Side-chain changes in a nanobody designed against an anti-sigma F factor antagonist

The target was an anti-sigma F factor antagonist from Eubacteriales, a member of a protein family that helps regulate bacterial sporulation. The binding site was a largely helical surface, with a nonpolar stretch bordered by charged and polar side chains.

Target sequence, possibly a single domain of the protein: MDIATKTVNRNLIVNITGDIDHHSSDEIRNKIDKDIKRNNIKNIIFDFSNVSFMDSSGIGVIIGRYKLVEKQGGQVIACCIDGNIKRIFDVSGLSSILKTYKSCALALEALGGK

Starting nanobody sequence: QVQLVESGGALVQPGGSLRLSCAASGFEDSEYIYRWYRQAPGKEREWVAGMITFIGSTSYEDSVKGRFTISRDDARNTVYLQMNSLKPEDTAVYYCNVIDDGSYWGQGTQVTVSS

A model of the two together, with the target as the first chain:
């Protein structure tokens, strides 16, 4: 599992390669939380284009970040949801919580990051 | 310390009803995703129902829609699964799952619907 982040204004784009599960969730959580503080992040965009699998531990990481930024008036957005990850989103209820977009460019546009 | 304990599993006849309980302790607030899963012998664990408390939504797997209802008692910090019109194919161990920042599972409770 590899995690890369990029800051665009107050938007943190998170690209995860591999599995989001109980083995990787702590590393992902810690990286994102540090970046939120260091860069005064308002919104988080999760890029799922390279995510192979996600379990309930991964769902917890996303929900925890959703609650964190919502308290500060921000939102969590998901992009590049396809295949098995889409089914996980639908079954877990993440589809009801997060706005989703086909690409990170569309997600940034929706946040007014043009 | 977070703990989940399921209860209410029993042997029932087809067409019968059961209410499962999931008692949750050690949580700091009431804003969670609650899910019920089940696992039949020789099969993979499957999602049955979910509740997202902080947006007030519930959802169900197609085969249980209209028969099963997920609900919560905030005063007791307990989640329920009301199962009506039970069928033999509902036979499984039922698991409670709670997601906040982490993910927590109970030990399961056995439901058997005799054919």
């Amino acid at each position: 599992m590899d995690i890369a982040t990029k800051t665009v204004n107050r938007n943190l784009i998170v690209n995860i390669t591999g599995d989001i599960d109980h083995h990787s969730s702590d590393e992902i959580r810690n990286k994102i939380d540090k970046d939120i503080k260091r860069n005064n992040i308002k919104n988080i965009i999760f890029d799922f284009s390279n995510v192979s699998f996600m379990d309930s531990s991964g769902i917890g990481v996303i929900i925890g970040r959703y609650k964190l930024v919502e308290k500060q008036g921000g939102q969590v957005i998901a992009c590049c949801i396809d295949g098995n990850i889409k089914r996980i989103f639908d079954v877990s209820g993440l589809s009801s919580i997060l706005k989703t977009y086909k690409s990170c460019a569309l997600a940034l546009e929706a946040l007014g990051g043009k | 310390q977070v703990q989940l304990v399921e209860s209410g599993g029993a042997l029932v006849q087809p067409g019968g009803s059961l209410r499962l309980s999931c008692a949750a302790s050690g949580f700091e607030d009431s804003e969670y995703i609650y899910r019920w899963y089940r696992q039949a012998p020789g099969k993979e664990r499957e999602w049955v129902a979910g509740m997202i408390t902080f947006i007030g939504s519930t959802s169900y797997e197609d085969s249980v829609k209209g028969r099963f209802t997920i609900s919560r008692d905030d005063a007791r910090n307990t989640v329920y699964l009301q199962m009506n019109s039970l069928k033999p194919e509902d036979t499984a161990v039922y698991y409670c799952n709670v997601i906040d920042d982490g993910s927590y599972w109970g030990q399961g409770t056995q439901v058997t619907v005799s054919s």

Residues were numbered sequentially along each chain, without an antibody numbering scheme. All structures and outcomes here were computed predictions, and none came from an experiment.

In the starting model, the binder's CDR3 lay against the target's Arg29 and the helical stretch from Ser56 to Arg65. CDR1 met target Ile63 and Lys67, CDR2 covered Tyr66, Gly93, Ser96 and Ile97, and the binder's framework Trp47 rested on Val91. Each round was built on the best design so far, called the parent, and compared with it.

Round 1 made the change D100S in CDR3, where the aspartate only grazed target Gly60, Ile63, Gly64 and Lys67. Predicted affinity was lower, and the parent was kept. The variant could not be placed reliably on the target. Losing a negative charge near Lys67 may have mattered despite the faint contact.

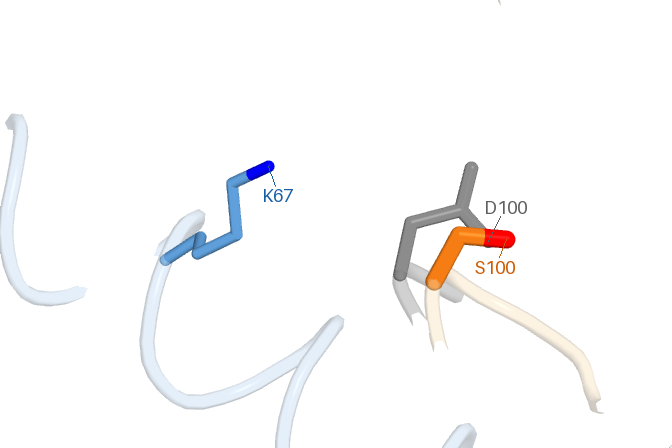
D100S near target Lys67, with the old side chain in gray, the new one in orange and target residues in blue. Throughout, dashed lines are the polar contacts of just the one model drawn; some don't hold up in repeat predictions, and the text doesn't count them.

Round 2 introduced D101F. This CDR3 aspartate formed salt bridges with target Arg29 and Arg65, made a backbone hydrogen bond to Arg29, and lay against Arg29 and Gly64. The change lowered predicted affinity and was dropped. No dependable binding pose emerged, plausibly because phenylalanine could not balance the charge of the arginines.

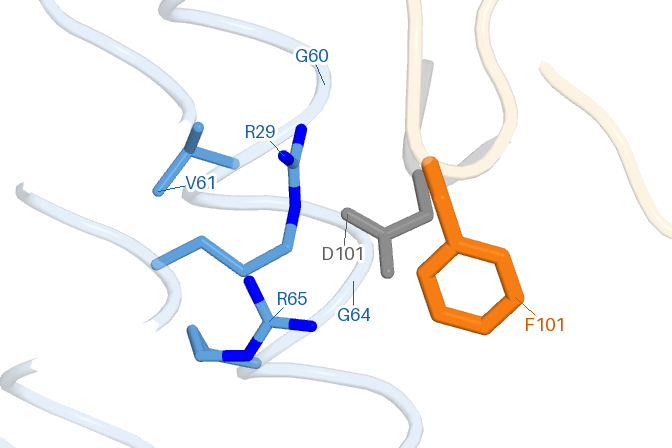
D101F laid onto the parent's pose, with target Arg29, Gly60, Val61, Gly64 and Arg65.

Round 3 tested D100E, lengthening the aspartate that brushed target Lys67 and its neighbors. Predicted affinity was lower, so the aspartate stayed. The pose was again uncertain. Since glutamate preserved the charge, the position seemed sensitive to side-chain length or local loop shape as well.

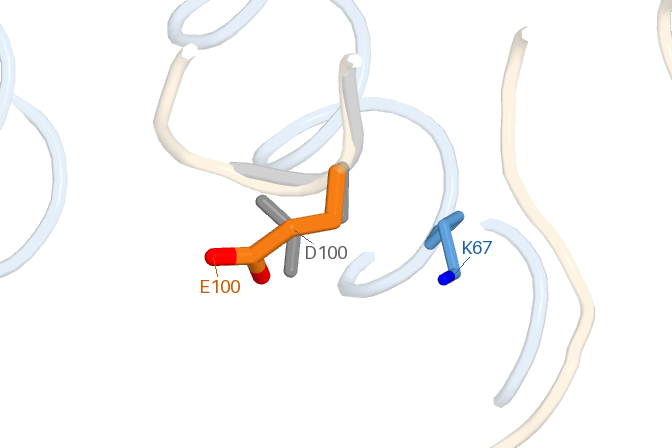
D100E beside target Lys67.

In round 4, S57F replaced a CDR2 serine that had no consistent contact with the target. This variant had higher predicted affinity and became the parent. Phe57 lay on target Gly93, and the binder's Ser59 gained a hydrogen bond to the backbone of target Val91. Glycine leaves the backbone exposed, and a flat ring probably covered that surface where serine fell short.

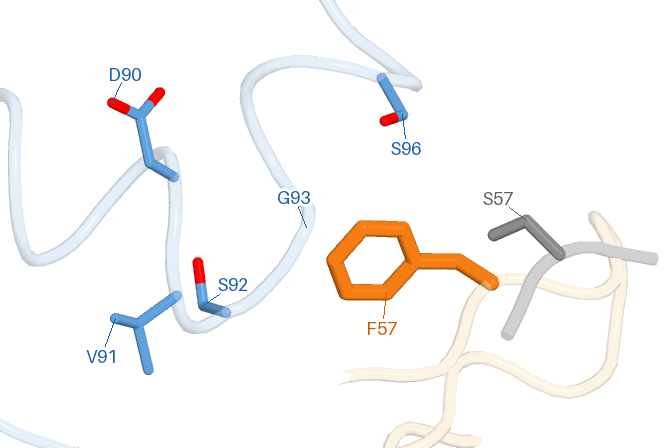
S57F with target Asp90, Val91, Ser92, Gly93 and Ser96.

Round 5 applied S103D to a CDR3 serine that touched and hydrogen-bonded to target Ser56. Predicted affinity was essentially unchanged, and the serine remained. Asp103 contacted and hydrogen-bonded to both Ser56 and Ser57 of the target. The cost of stripping water from a carboxylate may have offset the added bonding.

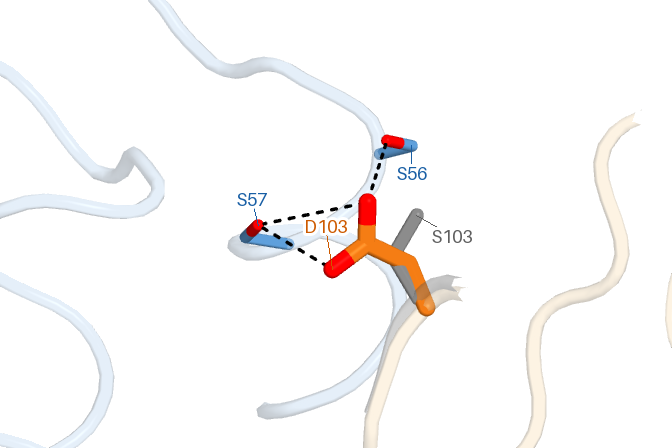
S103D with target Ser56 and Ser57.

Round 6 made G102Y in CDR3, where the glycine had only marginal contact with target Arg29 and Gly60. The result was higher predicted affinity, and the change was carried forward. Tyr102 settled against Arg29. Aromatic rings pair well with arginine's long, flat-ended side chain, which likely explained the gain.

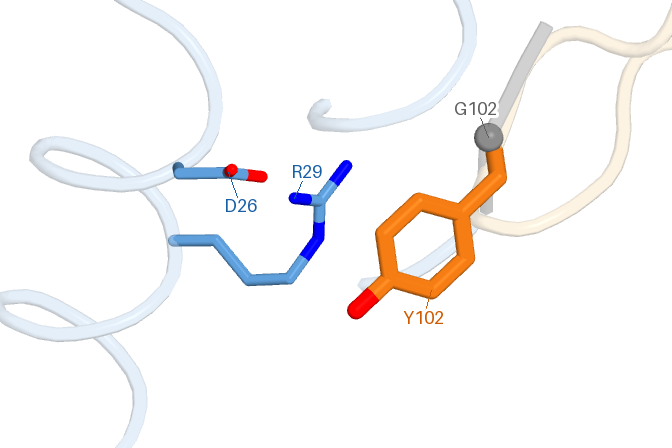
G102Y with target Asp26 and Arg29.

Round 7 exchanged isomers in CDR2 with I52L; the isoleucine sat against target Gly93 and Ile97. Predicted affinity rose, and Leu52 joined the parent. It touched the same residues, so the contacts did not explain the difference, although moving the branch point may have given a closer fit.

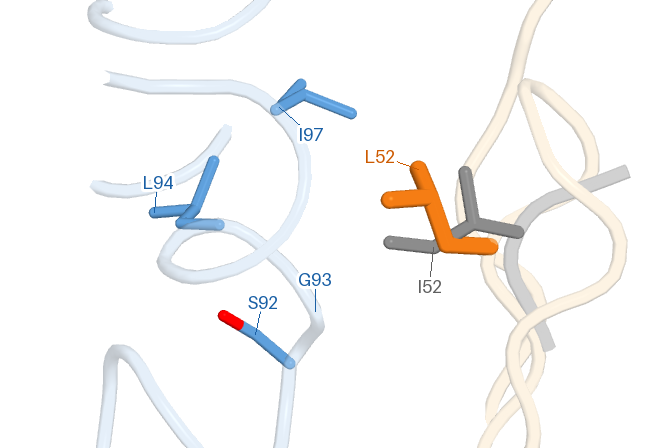
I52L with target Ser92, Gly93, Leu94 and Ile97.

Round 8 repeated S103D on the updated parent, whose serine still hydrogen-bonded to target Ser56. There was no clear shift in predicted affinity, and the change was not kept. The aspartate preserved that bond and also touched target Ser57, suggesting that either small polar residue could serve here.

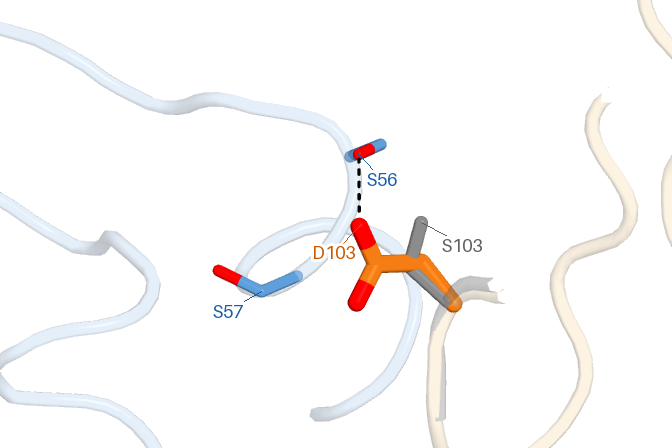
S103D alongside target Ser56 and Ser57.

Round 9 tried D101I at the aspartate that bridged target Arg29 and Arg65 and lay over Gly64. Predicted affinity was far lower, and the variant was discarded. It had no reliable pose. An aliphatic and an aromatic replacement had now both lost ground, which pointed to a need for negative charge between the arginines.

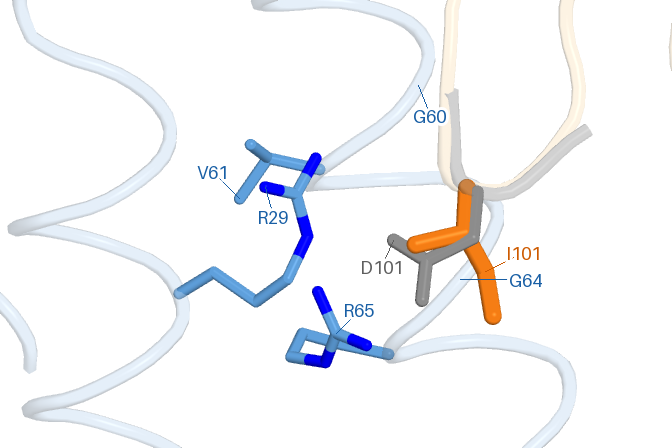
D101I superimposed on the parent's pose, with target Arg29, Gly60, Val61, Gly64 and Arg65.

Round 10 introduced D100P at the aspartate lightly touching target Gly60, Ile63, Gly64 and Lys67. Predicted affinity fell sharply, and the parent stood. The binding arrangement was uncertain. Besides removing the charge, proline restricts the backbone and lacks an amide hydrogen, so it may have distorted the loop next to the binder's Asp101.

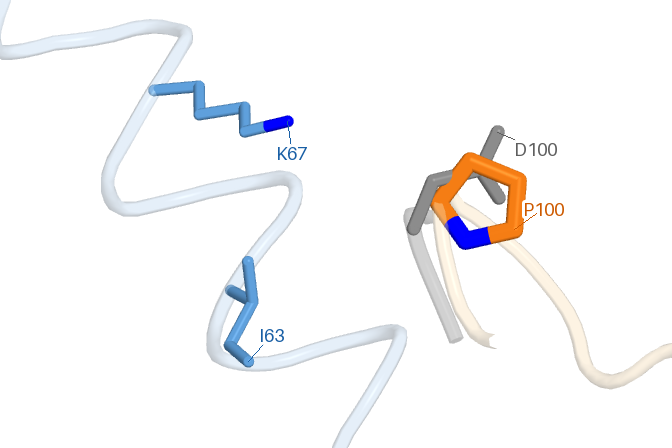
D100P with target Ile63 and Lys67.

Round 11 turned to CDR1 with I33N, replacing an isoleucine that rested on target Ile63. The variant had much lower predicted affinity and was set aside. Asn33 still touched Ile63 and added a hydrogen bond to the backbone of target Ser92, while binder Glu31 no longer lay near the like charge of target Glu70. These apparent benefits probably could not pay for placing a polar amide against a nonpolar surface.

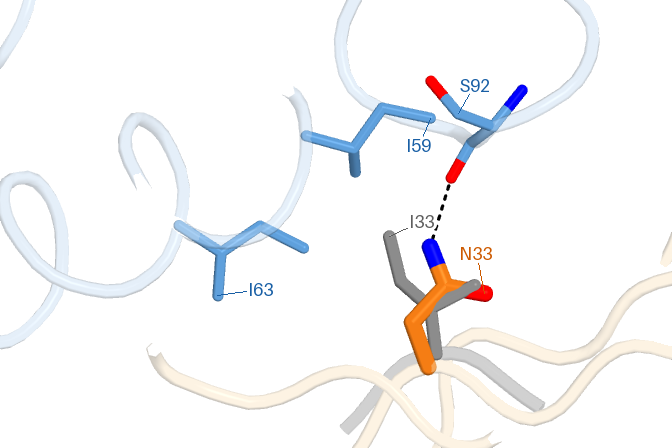
I33N with target Ile59, Ile63 and Ser92.

Round 12 combined F54N, I99V and S103G. In CDR2, Phe54 lay against target Ile63, Tyr66, Lys67 and Ile97; in CDR3, Ile99 touched target Ser56 and Ile59, and Ser103 hydrogen-bonded to Ser56. Together they gave far lower predicted affinity, and none was retained. The complex could not be modelled with confidence. Each change shrank a side chain at the interface, but their separate effects could not be distinguished.

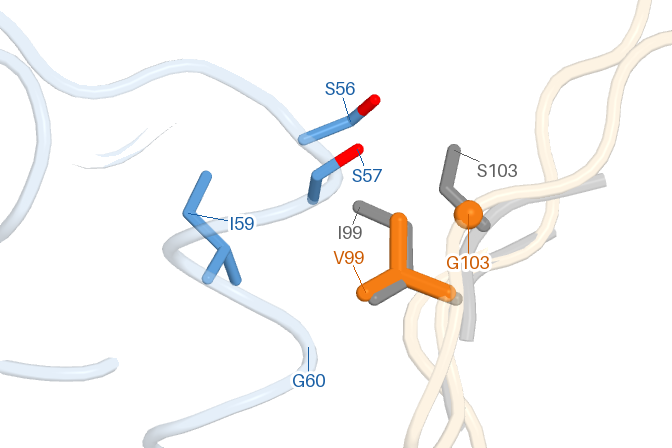
I99V and S103G with target Ser56, Ser57, Ile59 and Gly60.

Round 13 made I33L at the CDR1 isoleucine in contact with target Ile63. Predicted affinity was higher, making this the new parent. Leu33 kept that contact and reached target Ser92, and binder Glu31 was again clear of target Glu70. Because the same separation had accompanied asparagine, the likelier explanation was a well-fitting nonpolar side chain.

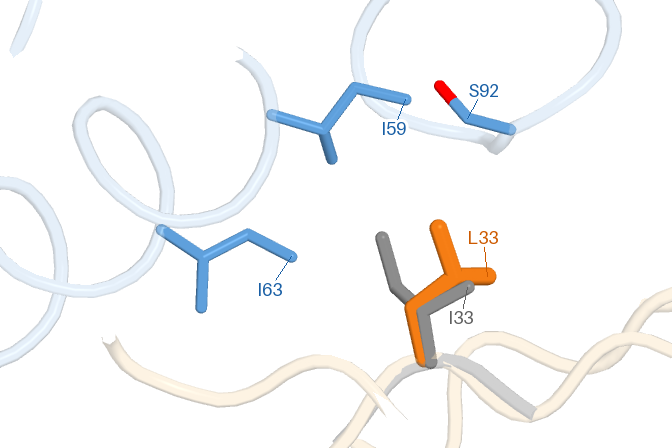
I33L with target Ile59, Ile63 and Ser92.

Round 14 returned to S103D, at the serine hydrogen-bonded to target Ser56. Predicted affinity stayed about level, and the parent was retained. Asp103 made the same contacts as serine, while the binder's Asp101 lost its close packing against target Arg29. The exchange again appeared tolerated without adding anything.

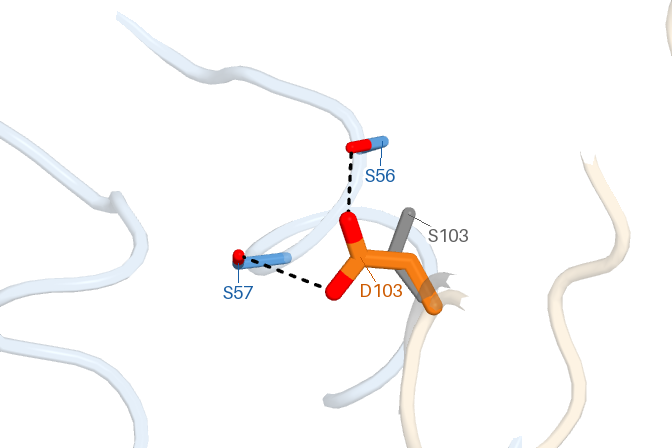
S103D next to target Ser56 and Ser57.

Round 15 placed a large aromatic residue in CDR3 with D100W, where aspartate skimmed the target from Gly60 to Lys67. Lower predicted affinity followed, and the change was rejected. Trp100 did lie against Lys67, but that contact apparently could not replace a compact acidic group. Serine, glutamate, proline and tryptophan had all fallen short of aspartate.

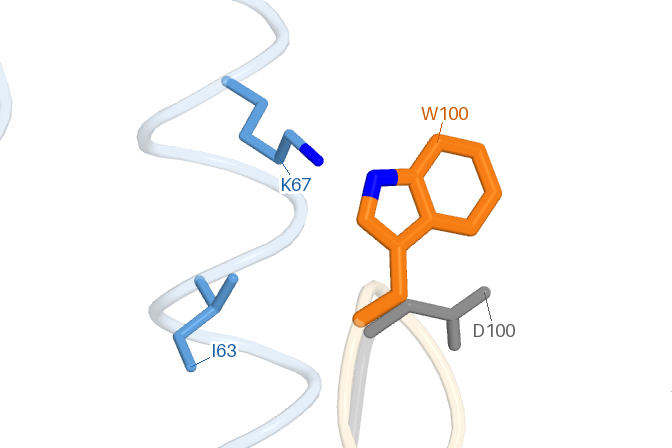
D100W with target Ile63 and Lys67.

Round 16 tested Y102D at the tyrosine resting on target Arg29. Predicted affinity was lower, so the tyrosine stayed. Asp102 formed a salt bridge with Arg29, but that arginine already had binder Asp101 as a partner. A further acid, in an acidic loop and near target Asp26, was probably worth less than the ring's broad contact.

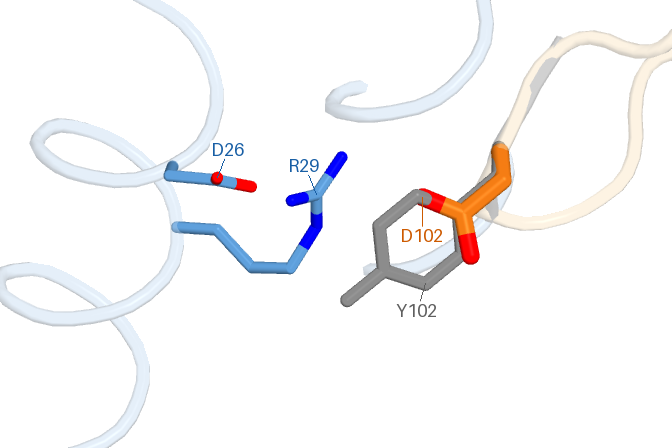
Y102D with target Asp26 and Arg29.

Round 17 made Y32P in CDR1, where the tyrosine only glanced against target Lys67. The change made little difference to predicted affinity and was not adopted. Pro32 had no persistent target contact. Binder Ser59 gained contact with target Val91, while binder Leu33 and Ile55 lost theirs with Ser92 and Ser96, respectively. The tyrosine seemed to contribute little.

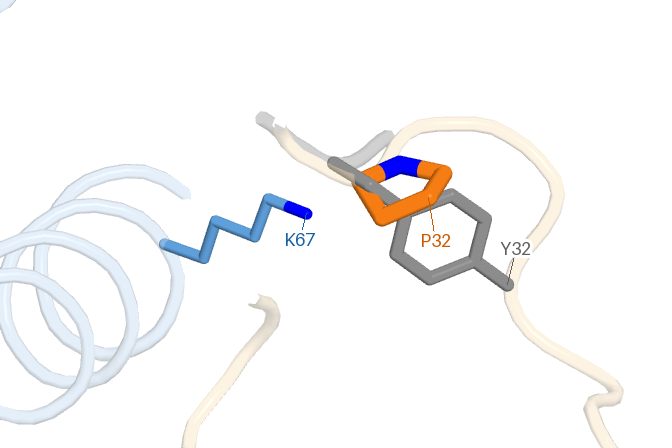
Y32P near target Lys67.

Round 18 combined E31P, Y32P and S103D. Binder Glu31 had a backbone hydrogen bond to target Lys67, Tyr32 grazed that lysine, and Ser103 hydrogen-bonded to target Ser56. Predicted affinity was higher, and all three changes passed into the parent. Pro31 made no lasting contact, Pro32 brushed target Ile63, and Asp103 kept the Ser56 bond while also touching target Ser57. Lys67 exchanged its salt bridge with binder Asp29 for one with binder Asp100, and close packing was lost between binder Leu33 and target Ser92 and between binder Asp101 and target Arg29. Adjacent prolines may have stiffened CDR1 and left the lysine free to pair with CDR3. Although Y32P and S103D had each been neutral alone, E31P was never tested separately, so the gain could be assigned only to the combination.

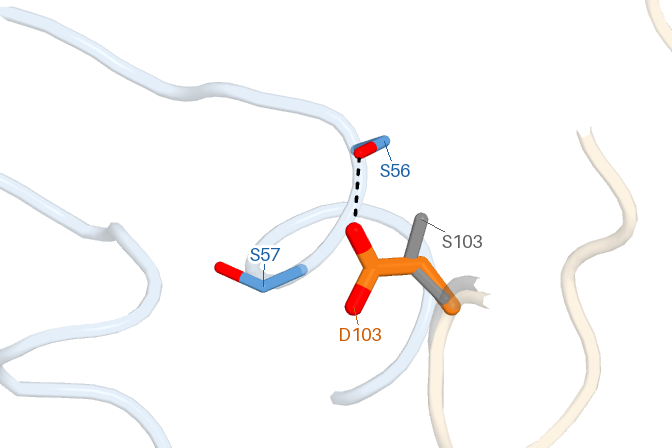
S103D, one of the combined changes, with target Ser56 and Ser57.

Round 19 introduced F57K in CDR2, where the ring now covered target Ser92 and Gly93. The lysine variant had lower predicted affinity, and the phenylalanine was kept. Lys57 still touched Gly93 and hydrogen-bonded to target Ser96, but lost the Ser92 contact. Like the original serine, it probably covered this surface less well than a ring.

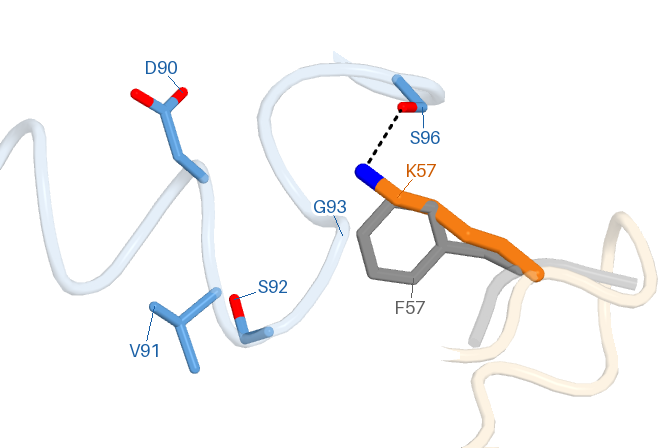
F57K with target Asp90, Val91, Ser92, Gly93 and Ser96.

The best design overall came from round 18 and carried E31P, Y32P, I33L, I52L, S57F, G102Y and S103D. Its predicted affinity was far higher than that of the starting nanobody, and its interface was modelled with confidence.

Final nanobody sequence: QVQLVESGGALVQPGGSLRLSCAASGFEDSPPLYRWYRQAPGKEREWVAGMLTFIGFTSYEDSVKGRFTISRDDARNTVYLQMNSLKPEDTAVYYCNVIDDYDYWGQGTQVTVSS

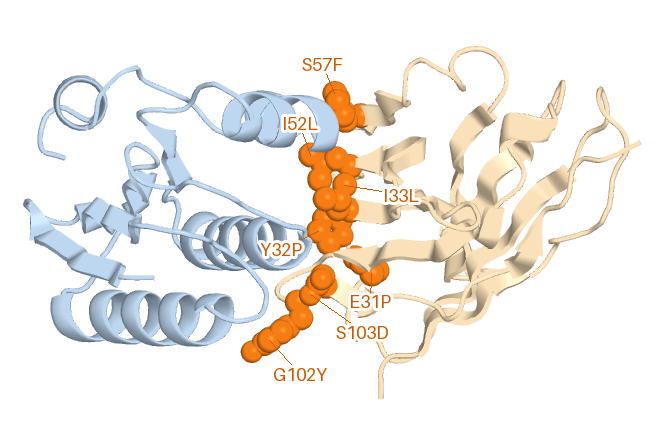
The final complex, with the target in pale blue, the binder in pale orange and side chains that differ from the start as orange spheres.

At the target's basic edge, the predictions favored aspartate at binder position 101, between Arg29 and Arg65, aspartate at 100, near Lys67, and tyrosine at 102, against Arg29. Position 103 accepted serine or aspartate beside target Ser56. Across the less polar surface, they favored leucine at 33 on target Ile63, leucine at 52 on Gly93 and Ile97, and phenylalanine at 57 over Ser92 and Gly93. Prolines at 31 and 32 were favored only as part of a combined change.

The rest of the modelled interface was carried by binder Trp47 and Ser59 at target Val91, Phe54 at Tyr66, Lys67 and Ile97, Ile55 at Ser96 and Ile97, and Ile99 at Ser56 and Ile59, although none of these was varied alone. The predictions argued against replacing Asp100 or Asp101, and against shrinking positions 54, 99 and 103 together. They also disfavored trading the nonpolar or aromatic side chains at 33, 57 and 102 for small polar or charged ones, even when the trade created a hydrogen bond or salt bridge.